# Tuning a nanobody against a dodecin domain protein

The target is a dodecin domain-containing protein from Actinomycetota. The site of interest spans a helix, the strand beside it and nearby loops.

Target sequence: MHPTRLGHVEERRPSRVLRPGTMPGEEVVMSDYIERGAIKVIEVIGVSTESFEDAVHQAVAKAAESVRGITGIEVTNLSGQVRDGRISQYRAAVKLAFTVR

Starting nanobody: DVQLVESGGGLVQPGGSLRLSCAYSGSVSSITVMDWYRQAPGKERELVAGIAVYRGTYADSTNYADSVKGRFTISRDSAKNTVYLQMNSLKPEDTAVYYCNAKRVRRYRLYQYWGQGTQVTVSS

In silico complex, binder last:
């Protein structure tokens, strides 16, 4: 564990991630917990012949076809099949969070 | 970075129709999902419709809230980098600010981006 403290007057934890930011176009990382309520998590393994990042895209895009309101992801594992000295299939295990109704 | 600009909102009578547009620009090839959300005064923001856009999304890769199924249609024109929300049979309860949202995977993380919103008012 490596605490990083700024030595400054502490502010409340940021908790605005669940609605639009105060500025249009603001980039928001979607891995934060909600302040109150419940989240549902599913795990999907994305696959790609091109890259690990593409495998993650595949997992998210495919889950989005049937699951509304993805609020966050966590990549839990990266693995691959090797043939002839190169990676022939990239695999990404992705936990996807979404709010229950 | 991704930029989103909504347009097409306005005042309409019950039973009327509007088409919202969301033009997206910037790092668009890594956008995975485009969504429409809405927020009525005093209410929490709710997801209205979504479309999976990564790798040439098919038209049937859409998702809708129960309250708008059969009345609203989300679609995309990839040549124009624009997502549409066709809203038919509008009701007073559809009155809200409608926001475009993009979800993007980058460096193994999910990011989202919001537009400024466009007002839709359904009133007689």
């Amino acid at each position: 564990m490596h605490p990083t403290r700024l030595g400054h007057v502490e502010e409340r934890r940021p908790s605005r991630v669940l609605r639009p930011g105060t500025m249009p176009g603001e980039e928001v990382v979607m891995s934060d917990y909600i302040e109150r309520g419940a989240i549902k998590v599913i795990e999907v393994i994305g696959v790609s012949t091109e890259s690990f990042e593409d495998a993650v895209h595949q997992a998210v895009a495919k889950a989005a076809e049937s699951v509304r309101g993805i609020t966050g992801i966590e990549v839990t594992n990266l693995s691959g099949q090797v043939r002839d000295g190169r990676i022939s299939q990239y695999r990404a295990a992705v936990k996807l969070a979404f709010t229950v109704r | 970075d991704v930029q989103l600009v909504e347009s097409g909102g306005g005042l309409v009578q019950p039973g009327g129709s509007l088409r919202l547009s969301c033009a997206y620009s910037g790092s668009v090839s890594s956008i995975t999902v485009m969504d429409w959300y809405r927020q009525a005064p005093g209410k929490e923001r709710e997801l209205v419709a979504g479309i999976a856009v990564y790798r040439g999304t098919y038209a049937d890769s859409t998702n809708y809230a129960d309250s708008v199924k059969g009345r609203f249609t989300i679609s995309r024109d990839s040549a124009k980098n624009t997502v549409y929300l066709q809203m038919n049979s509008l009701k007073p309860e559809d009155t809200a600010v409608y926001y475009c949202n993009a979800k993007r995977v980058r460096r193994y993380r999910l990011y989202q981006y919001w537009g400024q919103g466009t007002q839709v008012t359904v009133s007689s």

Every structure and binding effect here is computed rather than measured. Numbering runs sequentially along each chain, not by an antibody scheme. Each candidate is compared with the reference, the best design so far. The first reference is the starting nanobody, which the modelling cannot place reliably on the target.

## 1. Positions 105, 108 and 111

With valine 105 to phenylalanine, tyrosine 108 to isoleucine and tyrosine 111 to methionine, predicted binding is lower. All three leave CDR3 with hydrophobic side chains, but neither design docks convincingly, so contacts cannot explain the drop.

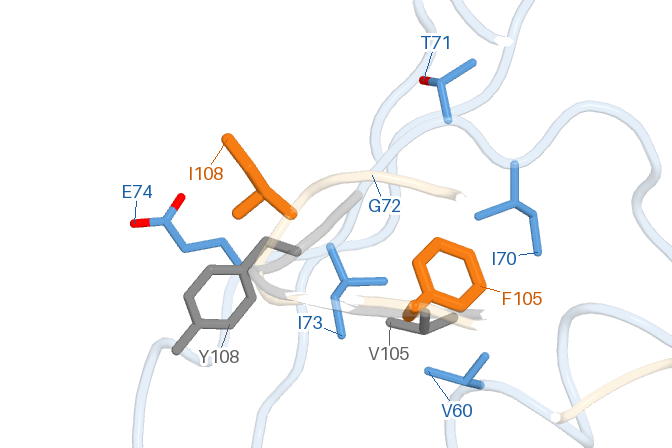
Ile108 and Phe105 (orange), with the old side chains overlaid on the new pose (gray), near target Val60 and Ile73 (blue). Dashes in these pictures mark polar contacts in a single prediction; a bond that most other predictions lack is treated as absent in the text.

## 2. Positions 55, 105 and 108

Combine arginine 55 to isoleucine, valine 105 to phenylalanine and tyrosine 108 to phenylalanine, and predicted affinity goes down. CDR2 loses a charge and CDR3 gains a ring, with still no dependable pose to interpret.

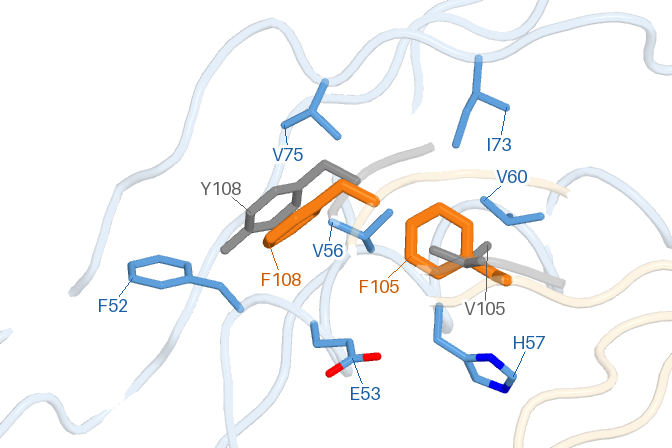
Phe105 and Phe108 with target Phe52, Val56 and His57.

## 3. Position 32

Threonine 32 to glutamate weakens modelled binding. An acid in CDR1 might suit this glutamate-rich site poorly, but without a settled pose that is a guess.

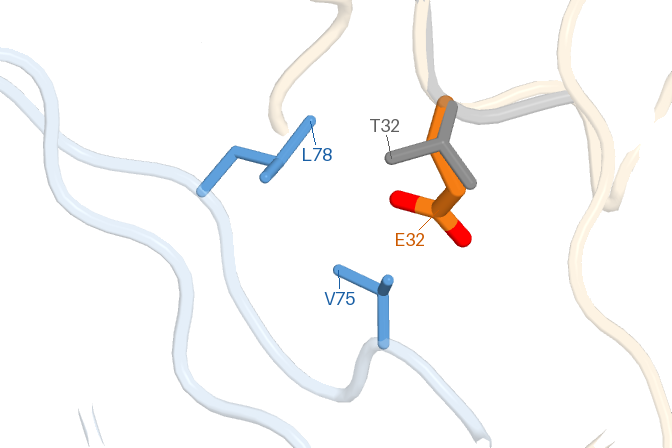
The change to Glu32, old binder overlaid on the new pose, with target Val75 and Leu78.

## 4. Position 111

Tyrosine 111 to tryptophan is expected to strengthen the complex. A credible pose appears, with this CDR3 residue against target Glu26 and Glu27. The larger ring plausibly offers more surface to their side-chain carbons. This candidate becomes the reference.

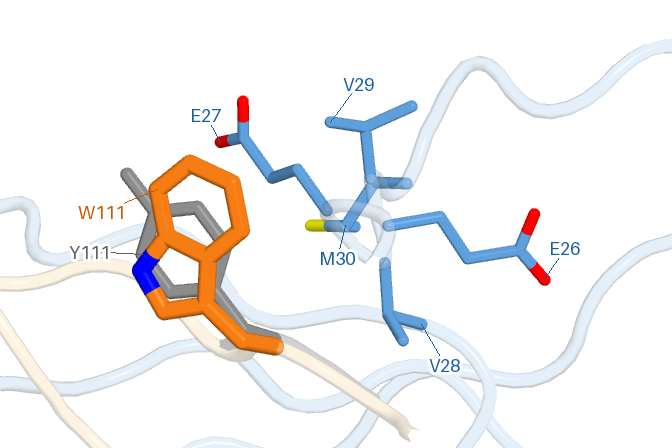
Trp111 with target Glu26, Glu27 and Val28.

## 5. Position 33

The valine 33 to lysine variant appears, in the model, to be a weaker binder. In CDR1, Val33 grazes target Val60 and Ala64, while with lysine the pose becomes uncertain. A charge probably fits badly beside that nonpolar patch.

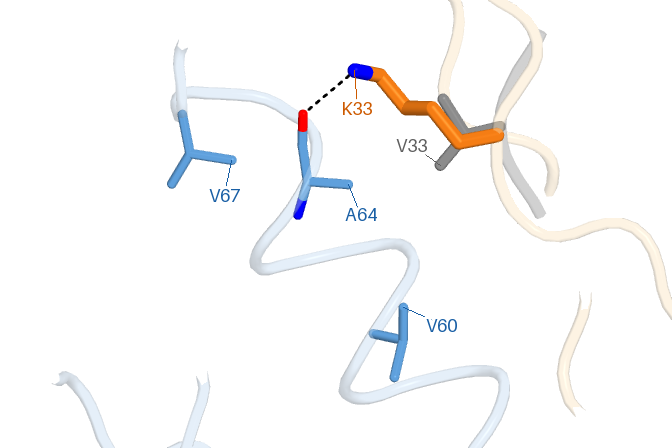
Lys33 with target Val60, Ala64 and Val67.

## 6. Positions 30, 52 and 108

With serine 30 to asparagine, alanine 52 to tyrosine and tyrosine 108 to methionine, the binder is predicted to hold less tightly. In the reference, Ser30 brushes target His57, Ala52 meets target Ala64, and Tyr108 lies against target Phe52, Glu53, Val56 and Leu78. The candidate has no reliable placement, perhaps through crowding at 52 or losing the ring at 108.

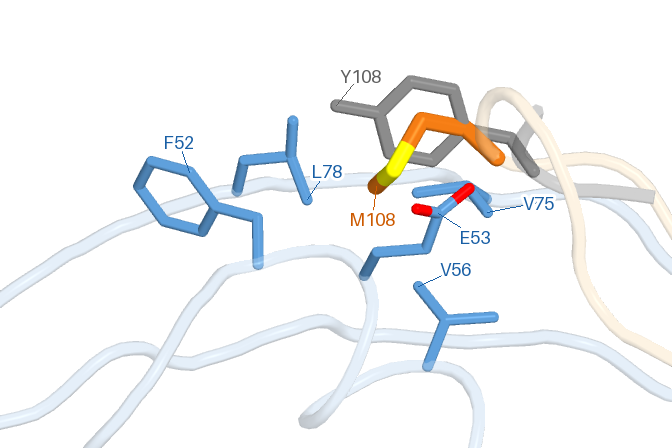
Met108 with target Phe52, Val56 and Leu78.

## 7. Position 109

For arginine 109 to lysine, predicted binding is about steady. Both CDR3 side chains form a salt bridge with target Glu27, suggesting that either positive group will do. The reference keeps arginine.

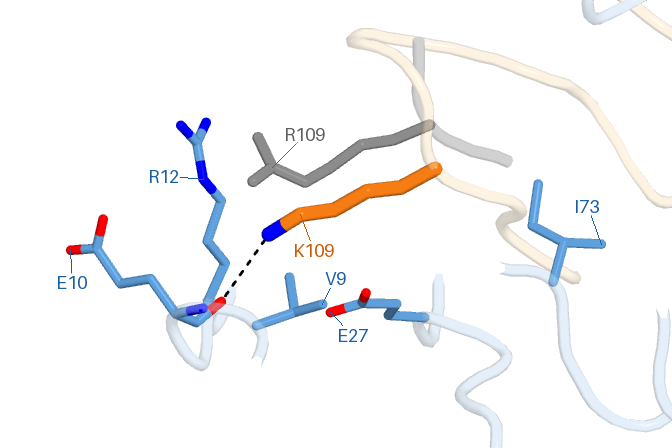
Lys109 with target Glu10, Arg12 and Glu27.

## 8. Positions 52, 110 and 111

After alanine 52 to glycine, leucine 110 to isoleucine and tryptophan 111 to tyrosine, predicted affinity falls sharply. The pose becomes doubtful, along with Leu110's backbone hydrogen bond to target Val28 and its packing against Val28 and Ile73. Undoing the helpful tryptophan is a likely contributor, though the other changes may matter too.

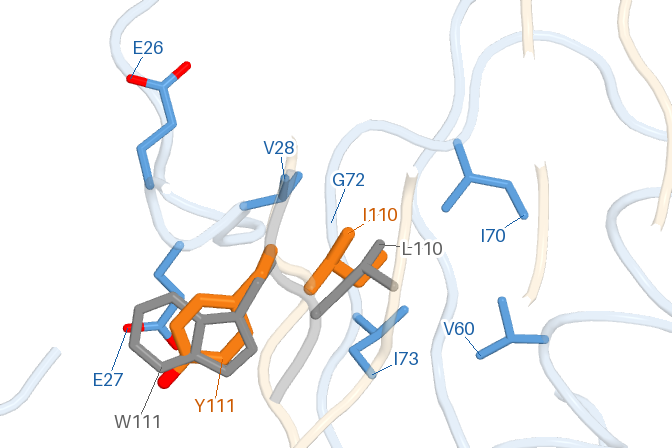
Ile110 and Tyr111, laid onto the earlier pose, with target Glu26, Val28 and Ile73.

## 9. Position 113

Tyrosine 113 to asparagine leaves modelled binding much as it is. This CDR3 ring rests on target Gly25, whereas asparagine only skims Met23 to Gly25. Small gains elsewhere may compensate, or the ring may add little. The reference stays.

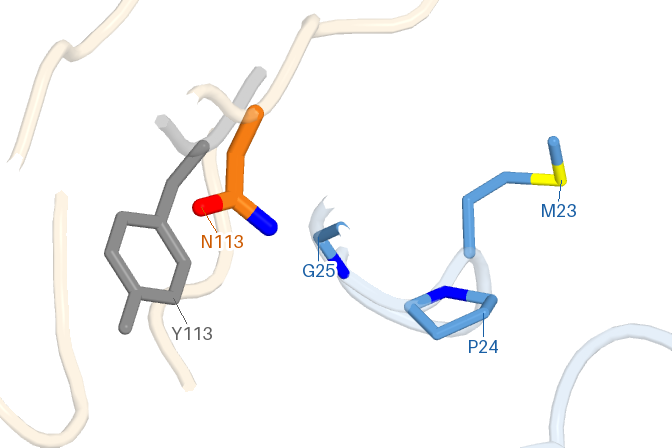
Asn113 with target Met23, Pro24 and Gly25.

## 10. Position 108

Tyrosine 108 to phenylalanine is expected to leave the complex about as stable. Both rings contact target Phe52, Glu53, Val56 and Leu78, so the hydroxyl seems dispensable on this mostly hydrophobic patch. The reference keeps tyrosine.

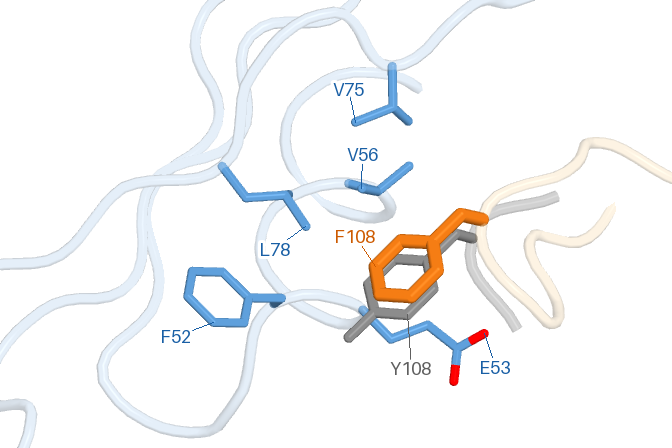
Phe108 with target Phe52, Glu53, Val56 and Leu78.

## 11. Position 112

The glutamine 112 to leucine variant is modelled as a much stronger binder. In CDR3, glutamine hydrogen-bonds to target Glu26, while leucine only lightly touches target Val28, Ile70 and Thr71. Those contacts hardly explain the gain, which may come from a shifted pose. Binder Tyr54 leaves target Ala61 and hydrogen-bonds to Asp54, and binder Val33 replaces Ala52 against target Ala64. This is the new reference.

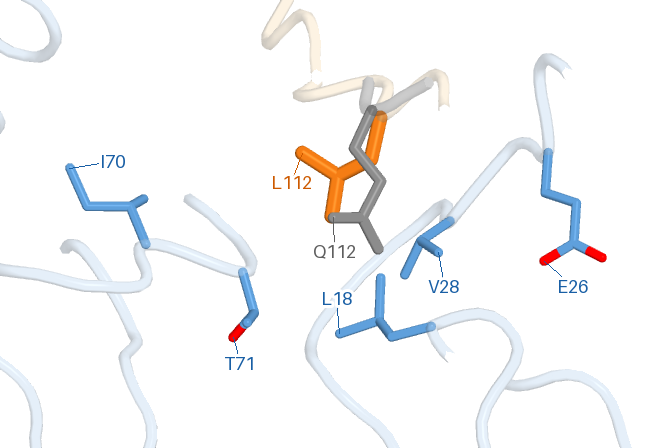
Leu112 with target Glu26, Val28, Ile70 and Thr71.

## 12. Positions 55, 58 and 106

With arginine 55 to tyrosine, tyrosine 58 to methionine and arginine 106 to tryptophan, the binder is predicted to grip far less well. In CDR2, position 55 trades its salt bridge with target Glu50 for contact with His57. Met58 retains little of the tyrosine's packing against target Gln58, Ala61 and Lys62, and Trp106 stays peripheral. The pose moves and binder Thr32 and Tyr54 lose hydrogen bonds, so several losses probably add up.

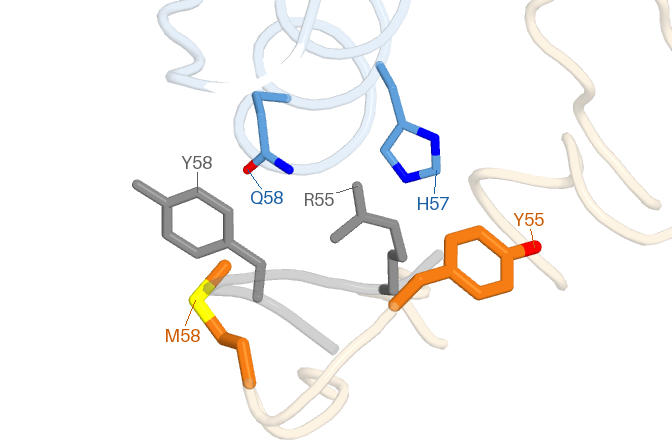
Tyr55 and Met58, old binder overlaid on the new pose, with target His57 and Gln58.

## 13. Positions 107, 109 and 113

For arginine 107 to glutamate, arginine 109 to threonine and tyrosine 113 to leucine, predicted binding is much lower. Position 107 keeps its backbone hydrogen bond to target Glu53. Position 109 exchanges an awkward closeness to target Arg5 for contact with Val28, and 113 has no lasting contact either way. The contacts explain little, though a less positive CDR3 may suit the acidic site poorly.

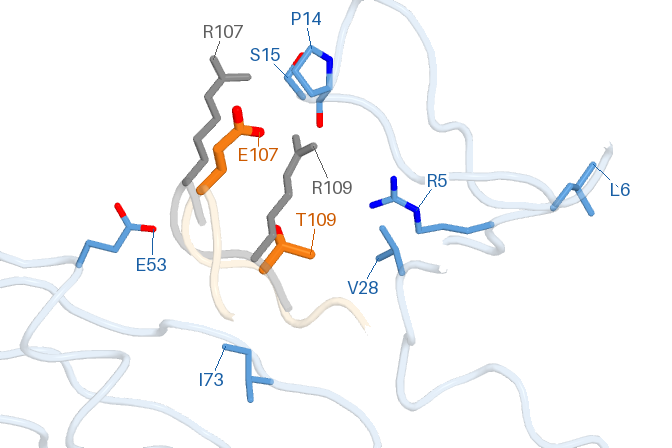
Glu107 and Thr109 with target Arg5, Val28 and Glu53.

## 14. Positions 30, 32 and 103

Given serine 30 to histidine, threonine 32 to asparagine and lysine 103 to phenylalanine, predicted affinity drops steeply. In the reference, Thr32 hydrogen-bonds to target His57 and nestles against Val60 and Ala61, while Lys103 leans on target Ile70. The candidate has no trustworthy pose. Larger side chains may not fit, but none can be singled out.

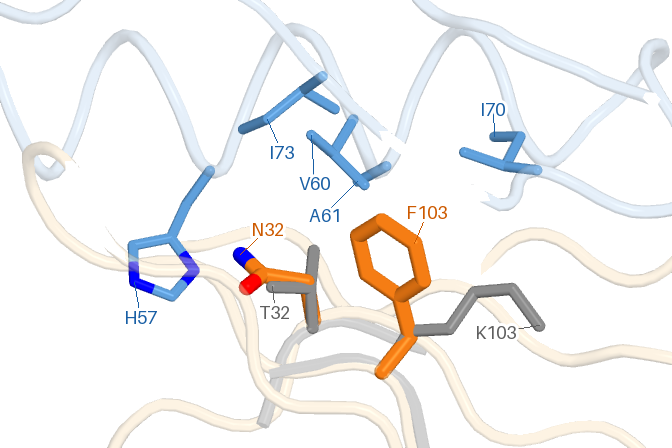
Asn32 and Phe103, laid onto the earlier pose, with target His57, Val60 and Ile70.

## 15. Positions 33, 57 and 104

Together, valine 33 to isoleucine, threonine 57 to proline and arginine 104 to alanine strengthen modelled binding. Ile33 keeps the nonpolar contact with target Ala64, Pro57 gives up a backbone hydrogen bond to target Gln58, and 104 makes no steady contact before or after. As the pose shifts, framework Leu47 and Asn63 gain hydrogen bonds to target Arg68, which may account for the improvement. All three changes enter the reference.

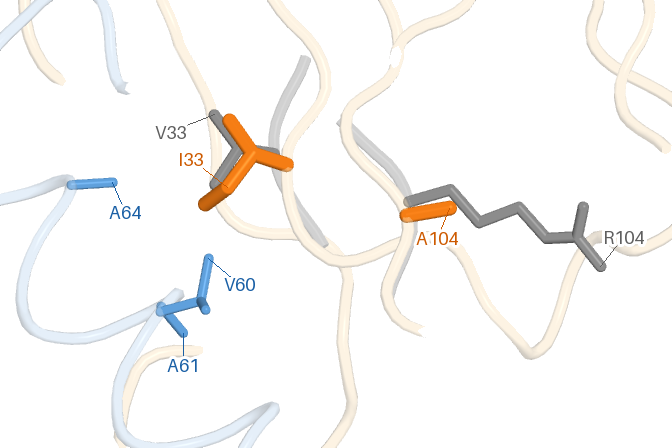
Ile33 and Ala104 with target Val60, Ala61 and Ala64.

## 16. Position 109

Arginine 109 to glutamate is expected to weaken the complex greatly. The arginine now forms a salt bridge with target Glu10, whereas glutamate merely brushes target Ile73. Charge reversal probably turns attraction into repulsion, and in the altered pose binder Thr32 and Tyr54 lose hydrogen bonds too.

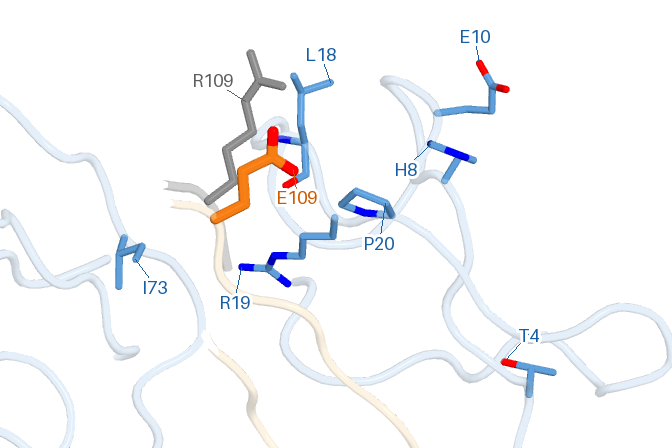
Glu109 with target His8, Glu10 and Ile73.

## 17. Positions 56, 105 and 108

The variant with glycine 56 to glutamate, valine 105 to isoleucine and tyrosine 108 to isoleucine is modelled as a far weaker binder. Glu56 gains a backbone hydrogen bond to target Gln58, but position 105 loses one to His57. Ile108 still reaches target Val56 and Val75 but misses Phe52 and Glu53. That reduced coverage may contribute, as may the loss of Leu47's and Asn63's bonds to target Arg68.

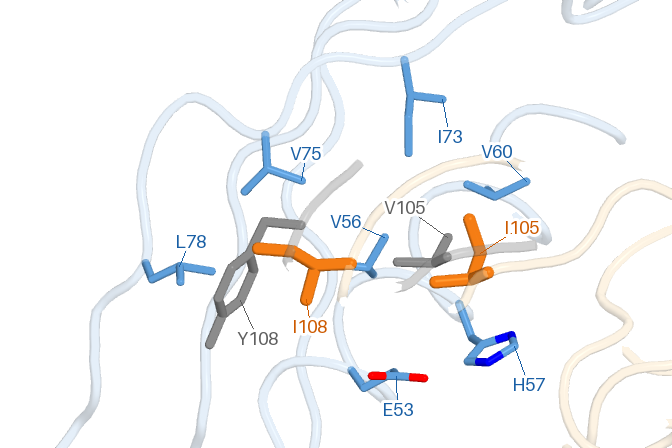
Ile105 and Ile108 with target Glu53, Val56, His57 and Val75.

## What this target wants

Candidate 15 is the best design, with a confidently modelled interface and far stronger predicted binding than the start. It carries Ile33, Pro57, Ala104, Trp111 and Leu112.

Final sequence: DVQLVESGGGLVQPGGSLRLSCAYSGSVSSITIMDWYRQAPGKERELVAGIAVYRGPYADSTNYADSVKGRFTISRDSAKNTVYLQMNSLKPEDTAVYYCNAKAVRRYRLWLYWGQGTQVTVSS

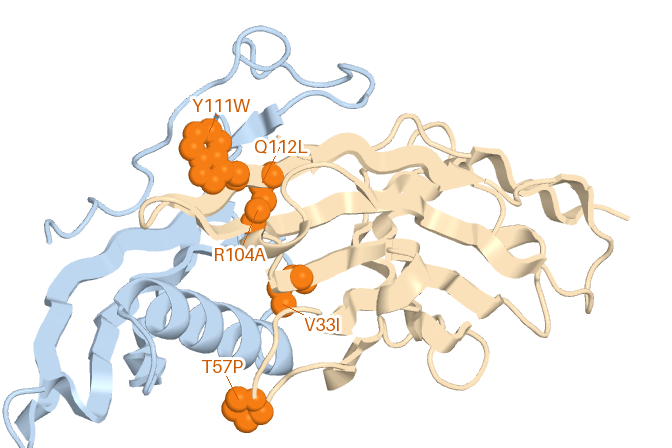
The final complex, target pale blue and binder pale orange, with changed side chains as orange spheres.

In CDR3, the predictions favor an aromatic ring at 108 against target Phe52 and Val56, and a positive charge at 109 near a target glutamate. They also favor tryptophan at 111, which ends up against target Glu10 and Arg12, and leucine over glutamine at 112.

Along the target's helix, the best model places binder Thr32 at His57 and a branched hydrophobic residue at 33 against Ala64. Binder Tyr54 and Arg55 pair with target Asp54 and Glu50, Tyr58 covers target Ala61 and Lys62, and the framework bonds to target Glu65 and Arg68. Most of these were never tested by single changes.

The predictions argue most directly against lysine at 33 and glutamate at 32 or 109. Replacing the ring at 108 with a nonaromatic side chain also looks risky, although it was only tried alongside other changes.